Biochemist: A loop aspartate of the target, a YlxR family protein from Mycoplasmatota, lies at the site our nanobody covers. These are the sequences, numbered sequentially along each chain.

Target: MMKIENSITRKCVYTNQILPIDSLLRINKDKNNIIKVDWNLQLKGRGAYLIKDKNIILQALSKKIINKAFRMNVDKTIYNEIIKEVENYGW

Starting nanobody: QVQLVESGGGLVRPGGSLRLSCAASGSSLRIIIGGWYRQAPGKQRELVARITSDGSTDYADSVKGRFTISRDNAKNAVYLQMNSLKPEDTAVYYCNALIWIARVKWYWGQGTQVTVSS

This is the structural model for those sequences.
Amino acid sequence: MMKIENSITRKCVYTNQILPIDSLLRINKDKNNIIKVDWNLQLKGRGAYLIKDKNIILQALSKKIINKAFRMNVDKTIYNEIIKEVENYGW
Amino acid sequence: QVQLVESGGGLVRPGGSLRLSCAASGSSLRIIIGGWYRQAPGKQRELVARITSDGSTDYADSVKGRFTISRDNAKNAVYLQMNSLKPEDTAVYYCNALIWIARVKWYWGQGTQVTVSS
Repeated sequence: MMKIENSITRKCVYTNQILPIDSLLRINKDKNNIIKVDWNLQLKGRGAYLIKDKNIILQALSKKIINKAFRMNVDKTIYNEIIKEVENYGW
Repeated sequence: QVQLVESGGGLVRPGGSLRLSCAASGSSLRIIIGGWYRQAPGKQRELVARITSDGSTDYADSVKGRFTISRDNAKNAVYLQMNSLKPEDTAVYYCNALIWIARVKWYWGQGTQVTVSS
């Protein structure tokens, strides 16, 4: 029987895979509905998680995954900012 | 269809070294997370090492400093370099990988025996 990891896990909102949190990218929505990428897991708010893989993240964003995750209409400028940030991460 | 093909196991004396290889067969696939687990007789399968697509690694405490996981994305392969082997490293070693092809799914290899014995 495979041993389950003892780390904190979350579900990727795009693929539904359950992974250790250090294998995931967190997108945060704070109390003022401000949406930002939470690279260091430091922001306070509601989190949505994606597998920390450039291509999976960009595909999920192209399908407006953040709208689904937070049940709101997220402006295109916010998506563009997040896409740029993901593209510039040191992959 | 994806298969994980493992190689490199065998019999080695204490203090010796082995290199395990795991290659994903198939076209247009991408390894997201690669890893090695092991299972000794009468024990639960345990994580040995894991490597993510950004190159981050994680090791079981019992193998830190002795084992090194690496990957070759061009060959769709994951490797485990095992140095300073001990009898307690005796186990069947399994490759485990999260792979994106049409969808994202976990795959397991068949296992390769590593025996460390005088």

Structural biologist: That is the target's Asp53, which meets the binder's Arg30, Ile32 and Ser53. Every structure and outcome here comes from computational prediction, not measurement.

Biochemist: Would Ile32Phe in CDR1 with Arg50Tyr in CDR2 make a stronger or weaker candidate?

Structural biologist: Weaker, by prediction. Ile32 packs on the target's Asp53 and Ile56, and Arg50 forms a salt bridge with its Asp22, but the variant has no reliable placement. Either added bulk or lost charge could be responsible.

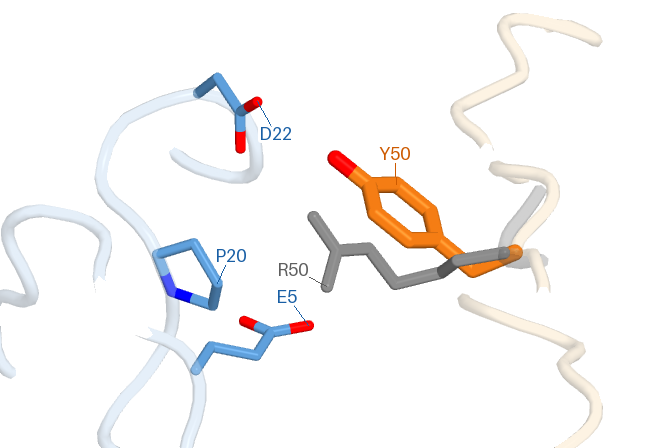
Arg50Tyr overlaid on the earlier pose near Glu5, Pro20 and Asp22, with the old side chain gray, the new one orange and target residues blue. Each close-up shows one of several predicted models, with close polar atoms joined by dashes; the description keeps to bonds found in a majority of the models.

Biochemist: Suppose Ile33Trp were introduced into CDR1. What would happen?

Structural biologist: Probably little change in predicted binding. Ile33 rests on the target's Leu19, whereas tryptophan lies against its Ile4 and hydrogen-bonds to its Ser23. The exchange seems even, and the starting design remains the current lead.

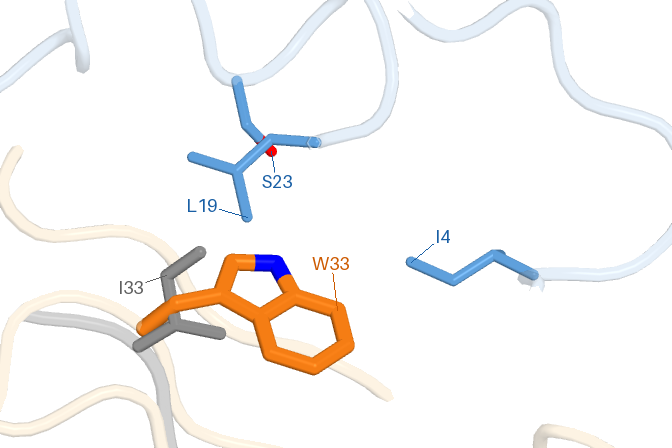
Ile33Trp with the target's Ile4, Leu19 and Ser23.

Biochemist: How does Ile33His alter recognition?

Structural biologist: Predicted recognition worsens, with no dependable pose. Histidine may be too polar to replace isoleucine on the target's Leu19 and too small to compensate as tryptophan does.

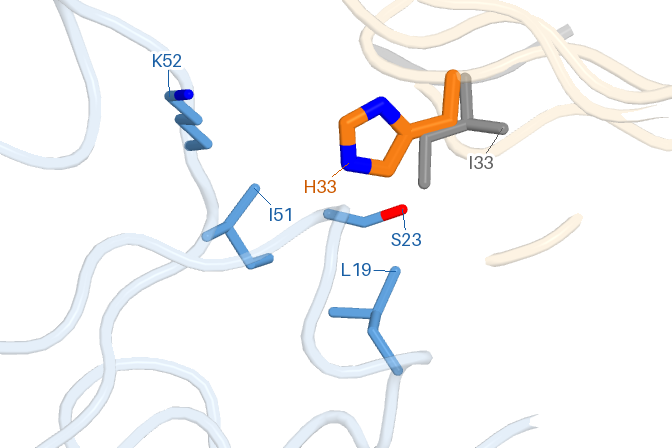
Ile33His with the target's Leu19, Ser23, Ile51 and Lys52.

Biochemist: Is Ile32Ala stronger or weaker?

Structural biologist: Weaker, the model suggests, and its placement is uncertain. A methyl group probably cannot cover the target's Asp53 and Ile56 as isoleucine does.

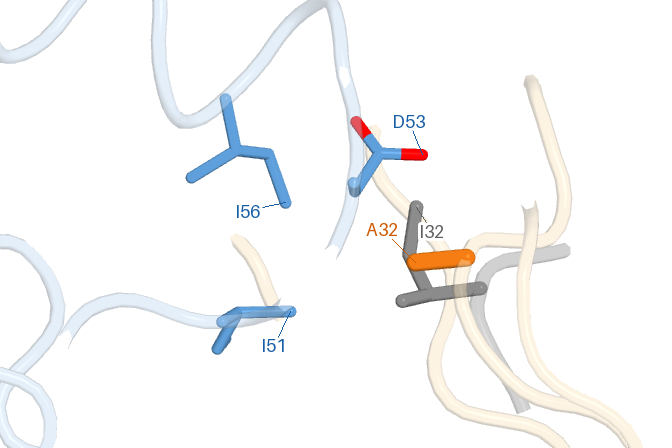
Ile32Ala with the target's Ile51, Asp53 and Ile56.

Biochemist: Suppose we combine Ile33Leu with Ser53Asp in CDR2?

Structural biologist: Predicted binding weakens, and no convincing pose emerges. The binder's Ser53 hydrogen-bonds to the target's Asp53, so a second carboxylate could be repelled. Leucine might also fit the target's Leu19 less well, and this round cannot separate the two.

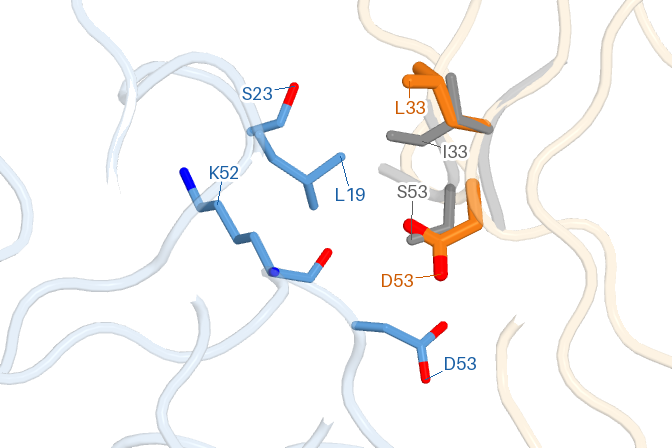
Ile33Leu and Ser53Asp overlaid on the earlier pose near the target's Leu19, Ser23, Lys52 and Asp53.

Biochemist: How do Arg30Leu in CDR1 and Val104Gln in CDR3 affect recognition?

Structural biologist: It worsens in the prediction, which leaves the pose unresolved. Leucine cannot keep Arg30's salt bridge to the target's Asp53. Glutamine replaces a compact valine that packs on the target's Thr15 and Gln17, with a backbone hydrogen bond to the latter. Either edit could matter.

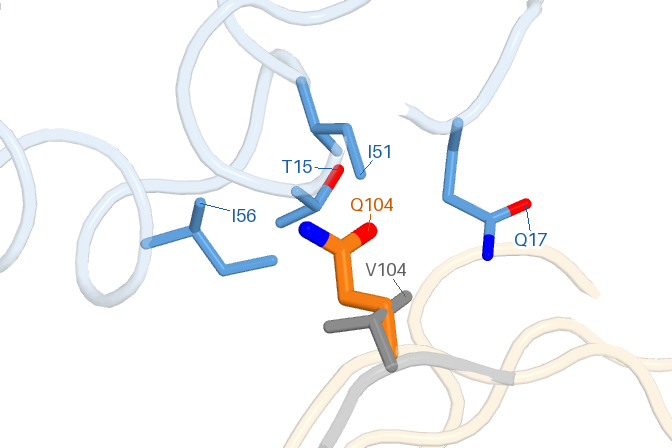
Val104Gln overlaid on the earlier pose near the target's Thr15, Gln17, Ile51 and Ile56.

Biochemist: Would Ile31Leu in CDR1 with Asp58Asn in CDR2 be stronger or weaker?

Structural biologist: Far stronger, by prediction, and both edits enter the current lead. Neither residue at 31 contacts the target consistently, nor does Asp58, but Asn58 hydrogen-bonds to the target's Asp22. The binder's Leu47 also gains packing on the target's Glu5. Swapping an acid for an amide plausibly suits this acidic patch, though the edits arrive together.

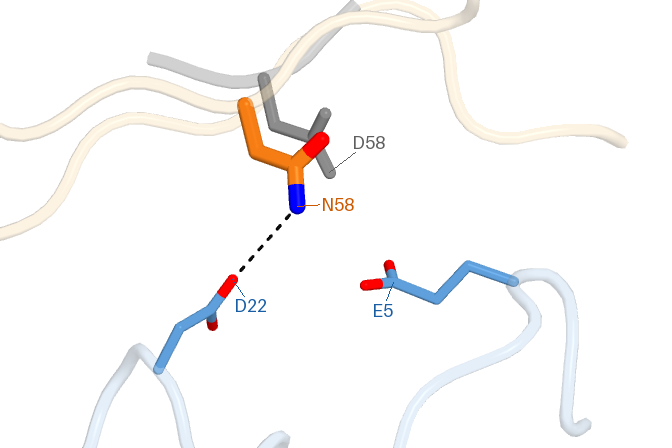
Asp58Asn with the target's Glu5 and Asp22.

Biochemist: Suppose Ala102Gly were added in CDR3?

Structural biologist: Predicted binding improves, so it joins the current lead. Neither residue has a persistent target contact. The binder's Arg50 gains a hydrogen bond to the target's Ser23, while its Trp100 leaves the target's Asn55, Ile56 and Gln59. Glycine may let the loop relax, but the contacts do not clearly explain the gain.

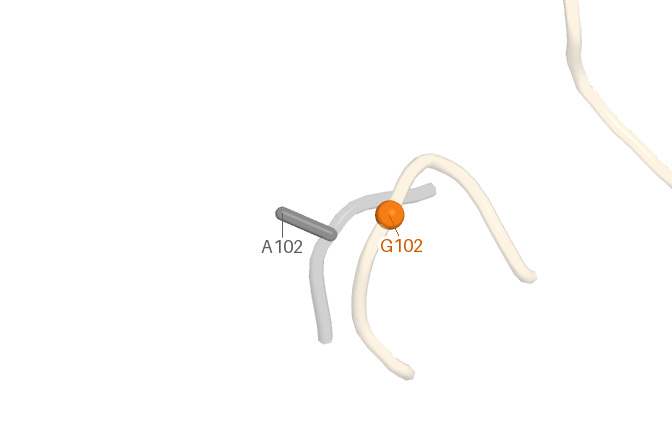
Ala102Gly, with no target residue near enough to draw.

Biochemist: How does Thr52Leu in CDR2 alter recognition?

Structural biologist: Predicted recognition is about the same, so Thr52 stays. Both side chains pack on the target's Ser23, suggesting the hydroxyl is dispensable. The binder's Ile33 loses the target's Leu19, and Arg50 loses its Pro20 and Ser23, at no evident net cost.

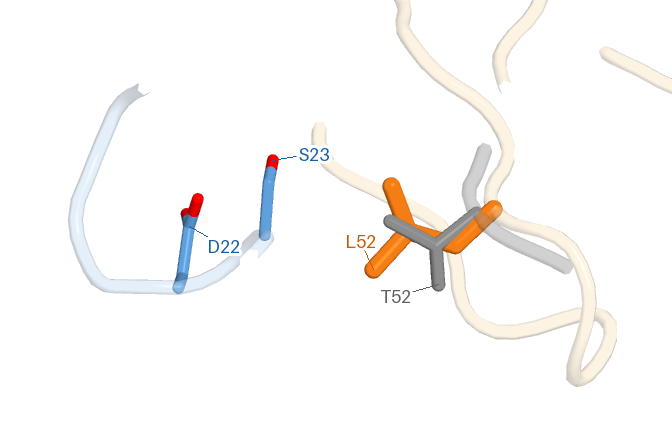
Thr52Leu with the target's Asp22 and Ser23.

Biochemist: Is Asp54Val, also in CDR2, stronger or weaker?

Structural biologist: Weaker, the model says. Asp54 forms a salt bridge with the target's Lys52, hydrogen-bonds to its Tyr89 and packs on Tyr89 and Trp91. Valine only rests against Lys52 and Trp91. Other contacts come and go, but losing the carboxylate's pairings is the likely cause.

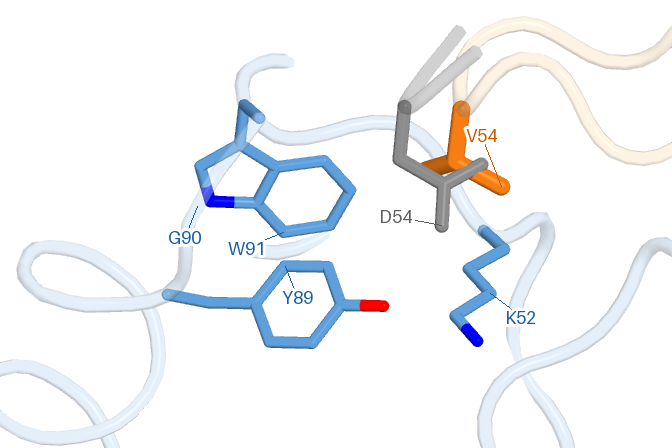
Asp54Val with the target's Lys52, Tyr89, Gly90 and Trp91.

Biochemist: Suppose Ser53Leu and Asp54Phe came together?

Structural biologist: Predicted binding weakens sharply, with no trustworthy pose. These hydrophobic side chains cannot reproduce the hydrogen bonds to the target's Asp53 and Tyr89 or the salt bridge to its Lys52. Their separate shares are unknown.

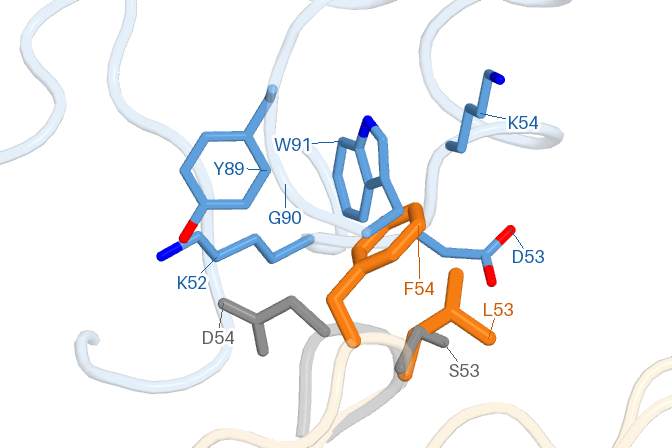
Ser53Leu and Asp54Phe overlaid on the earlier pose near the target's Lys52, Asp53, Tyr89 and Trp91.

Biochemist: How does Ser53Gln alter recognition?

Structural biologist: Predicted recognition becomes far worse. Glutamine still packs on the target's Asp53, but trades serine's hydrogen bond there for one to the backbone of the target's Lys54. The binder's Ile32 and Arg45 lose the target's Ile56 and Ile4, respectively. Polarity alone seems insufficient, and a short donor may fit best.

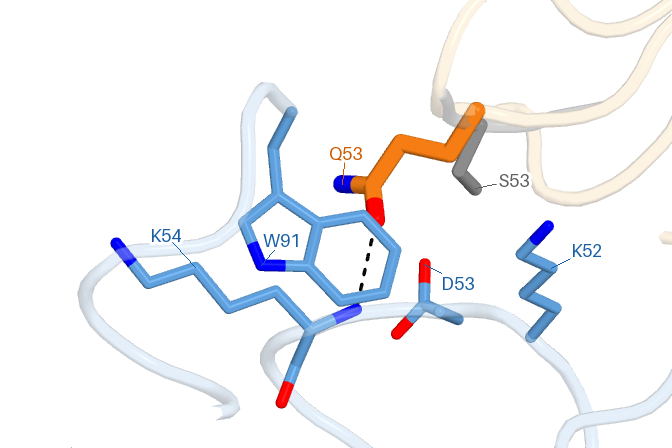
Ser53Gln with the target's Lys52, Asp53, Lys54 and Trp91.

Biochemist: Would Asn58Asp be stronger or weaker?

Structural biologist: Far weaker, by prediction, and the pose becomes uncertain. Aspartate cannot donate asparagine's hydrogen bond to the target's Asp22 and probably repels it. Since Leu31 is still present, this points to Asn58 as a major source of the earlier paired gain.

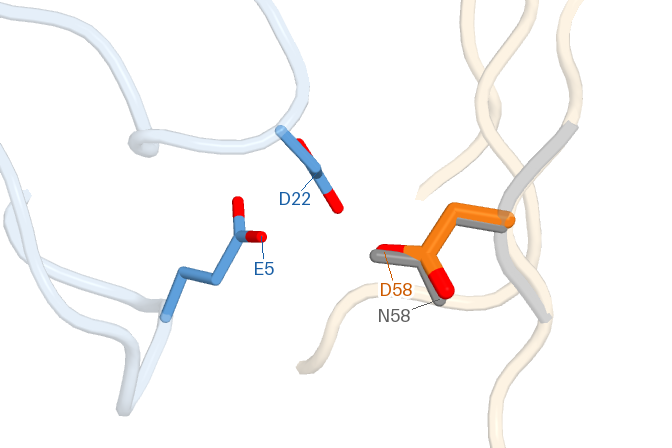
Asn58Asp overlaid on the earlier pose near the target's Glu5 and Asp22.

Biochemist: Suppose Arg30Lys were introduced?

Structural biologist: Binding is expected to weaken. Arginine bridges to the target's Asp53 and packs on its Asn55, while lysine merely grazes Asn55, although the binder's Val104 gains contact with the target's Thr15. The reach and shape of the guanidinium group apparently matter beyond its charge.

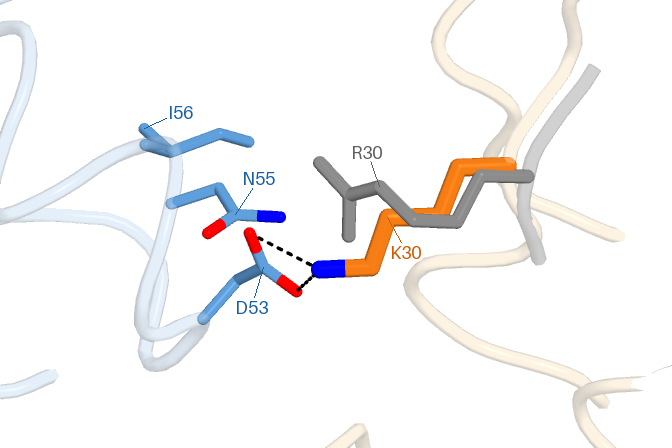
Arg30Lys with the target's Asp53, Asn55 and Ile56.

Biochemist: How does Arg30Leu alone alter recognition?

Structural biologist: Predicted recognition worsens greatly. Leucine has no lasting target contact and the binder shifts. Its Arg50 loses the target's Pro20 and Ser23, and its Trp106 loses a hydrogen bond to the target's Gln17. The salt bridge to Asp53 may therefore anchor the wider pose.

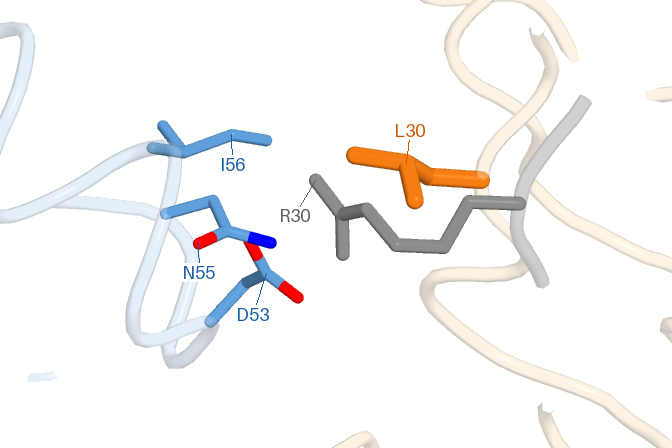
Arg30Leu with the target's Asp53, Asn55 and Ile56.

Biochemist: Would Trp106Glu in CDR3 be stronger or weaker?

Structural biologist: Stronger, by prediction, and it enters the current lead. Tryptophan packs on the target's Met1 and Leu19 and hydrogen-bonds to its Gln17. Glutamate keeps only Met1, while the binder's Val104 gains the target's Ile51. Less bulk may let CDR3 settle, though the contacts leave the reason unclear.

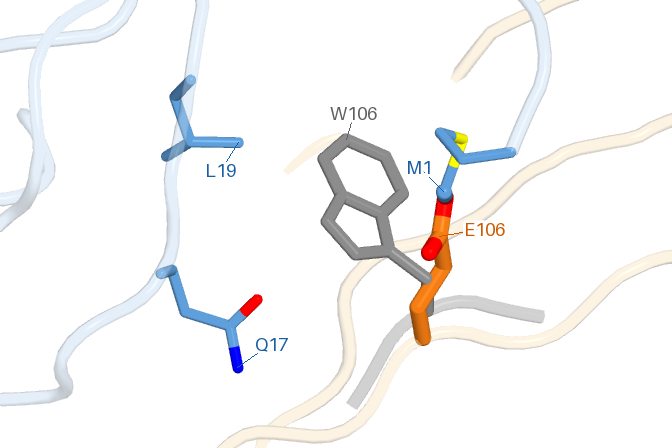
Trp106Glu with the target's Met1, Gln17 and Leu19.

Biochemist: Which design is best overall?

Structural biologist: The one carrying Ile31Leu, Asp58Asn, Ala102Gly and Trp106Glu. It is predicted to bind far better than the start, with a confidently modelled interface.

Final nanobody: QVQLVESGGGLVRPGGSLRLSCAASGSSLRLIIGGWYRQAPGKQRELVARITSDGSTNYADSVKGRFTISRDNAKNAVYLQMNSLKPEDTAVYYCNALIWIGRVKEYWGQGTQVTVSS

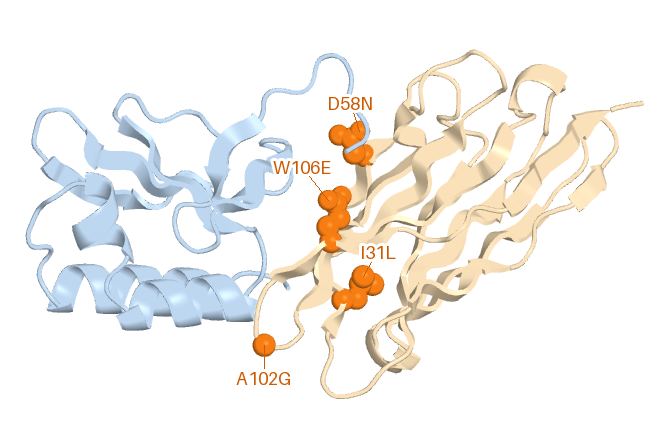
The final complex, with the target pale blue, the binder pale orange and side chains that differ from the start as orange spheres.

Biochemist: What does this target want from a binder?

Structural biologist: The predictions favor matching its charged loops precisely. The target's Asp53 suits arginine at binder position 30 and a small hydrogen-bond donor, serine, at 53. Its Lys52 and Tyr89 suit aspartate at 54, and its Asp22 suits neutral asparagine at 58.

Hydrophobic packing complements these, with the binder's Ile32 on the target's Ile56, Ile33 and Leu98 on its Leu19, and Val104 on its Thr15, Gln17 and Ile51. In CDR3, glycine at 102 and glutamate at 106 are favored despite little direct contact, while tryptophan at 33 and leucine at 52 are tolerated.

The predictions argue against an acid at binder position 58, lysine or leucine at 30, alanine at 32, histidine at 33, a long side chain at 53 and a hydrophobic one at 54.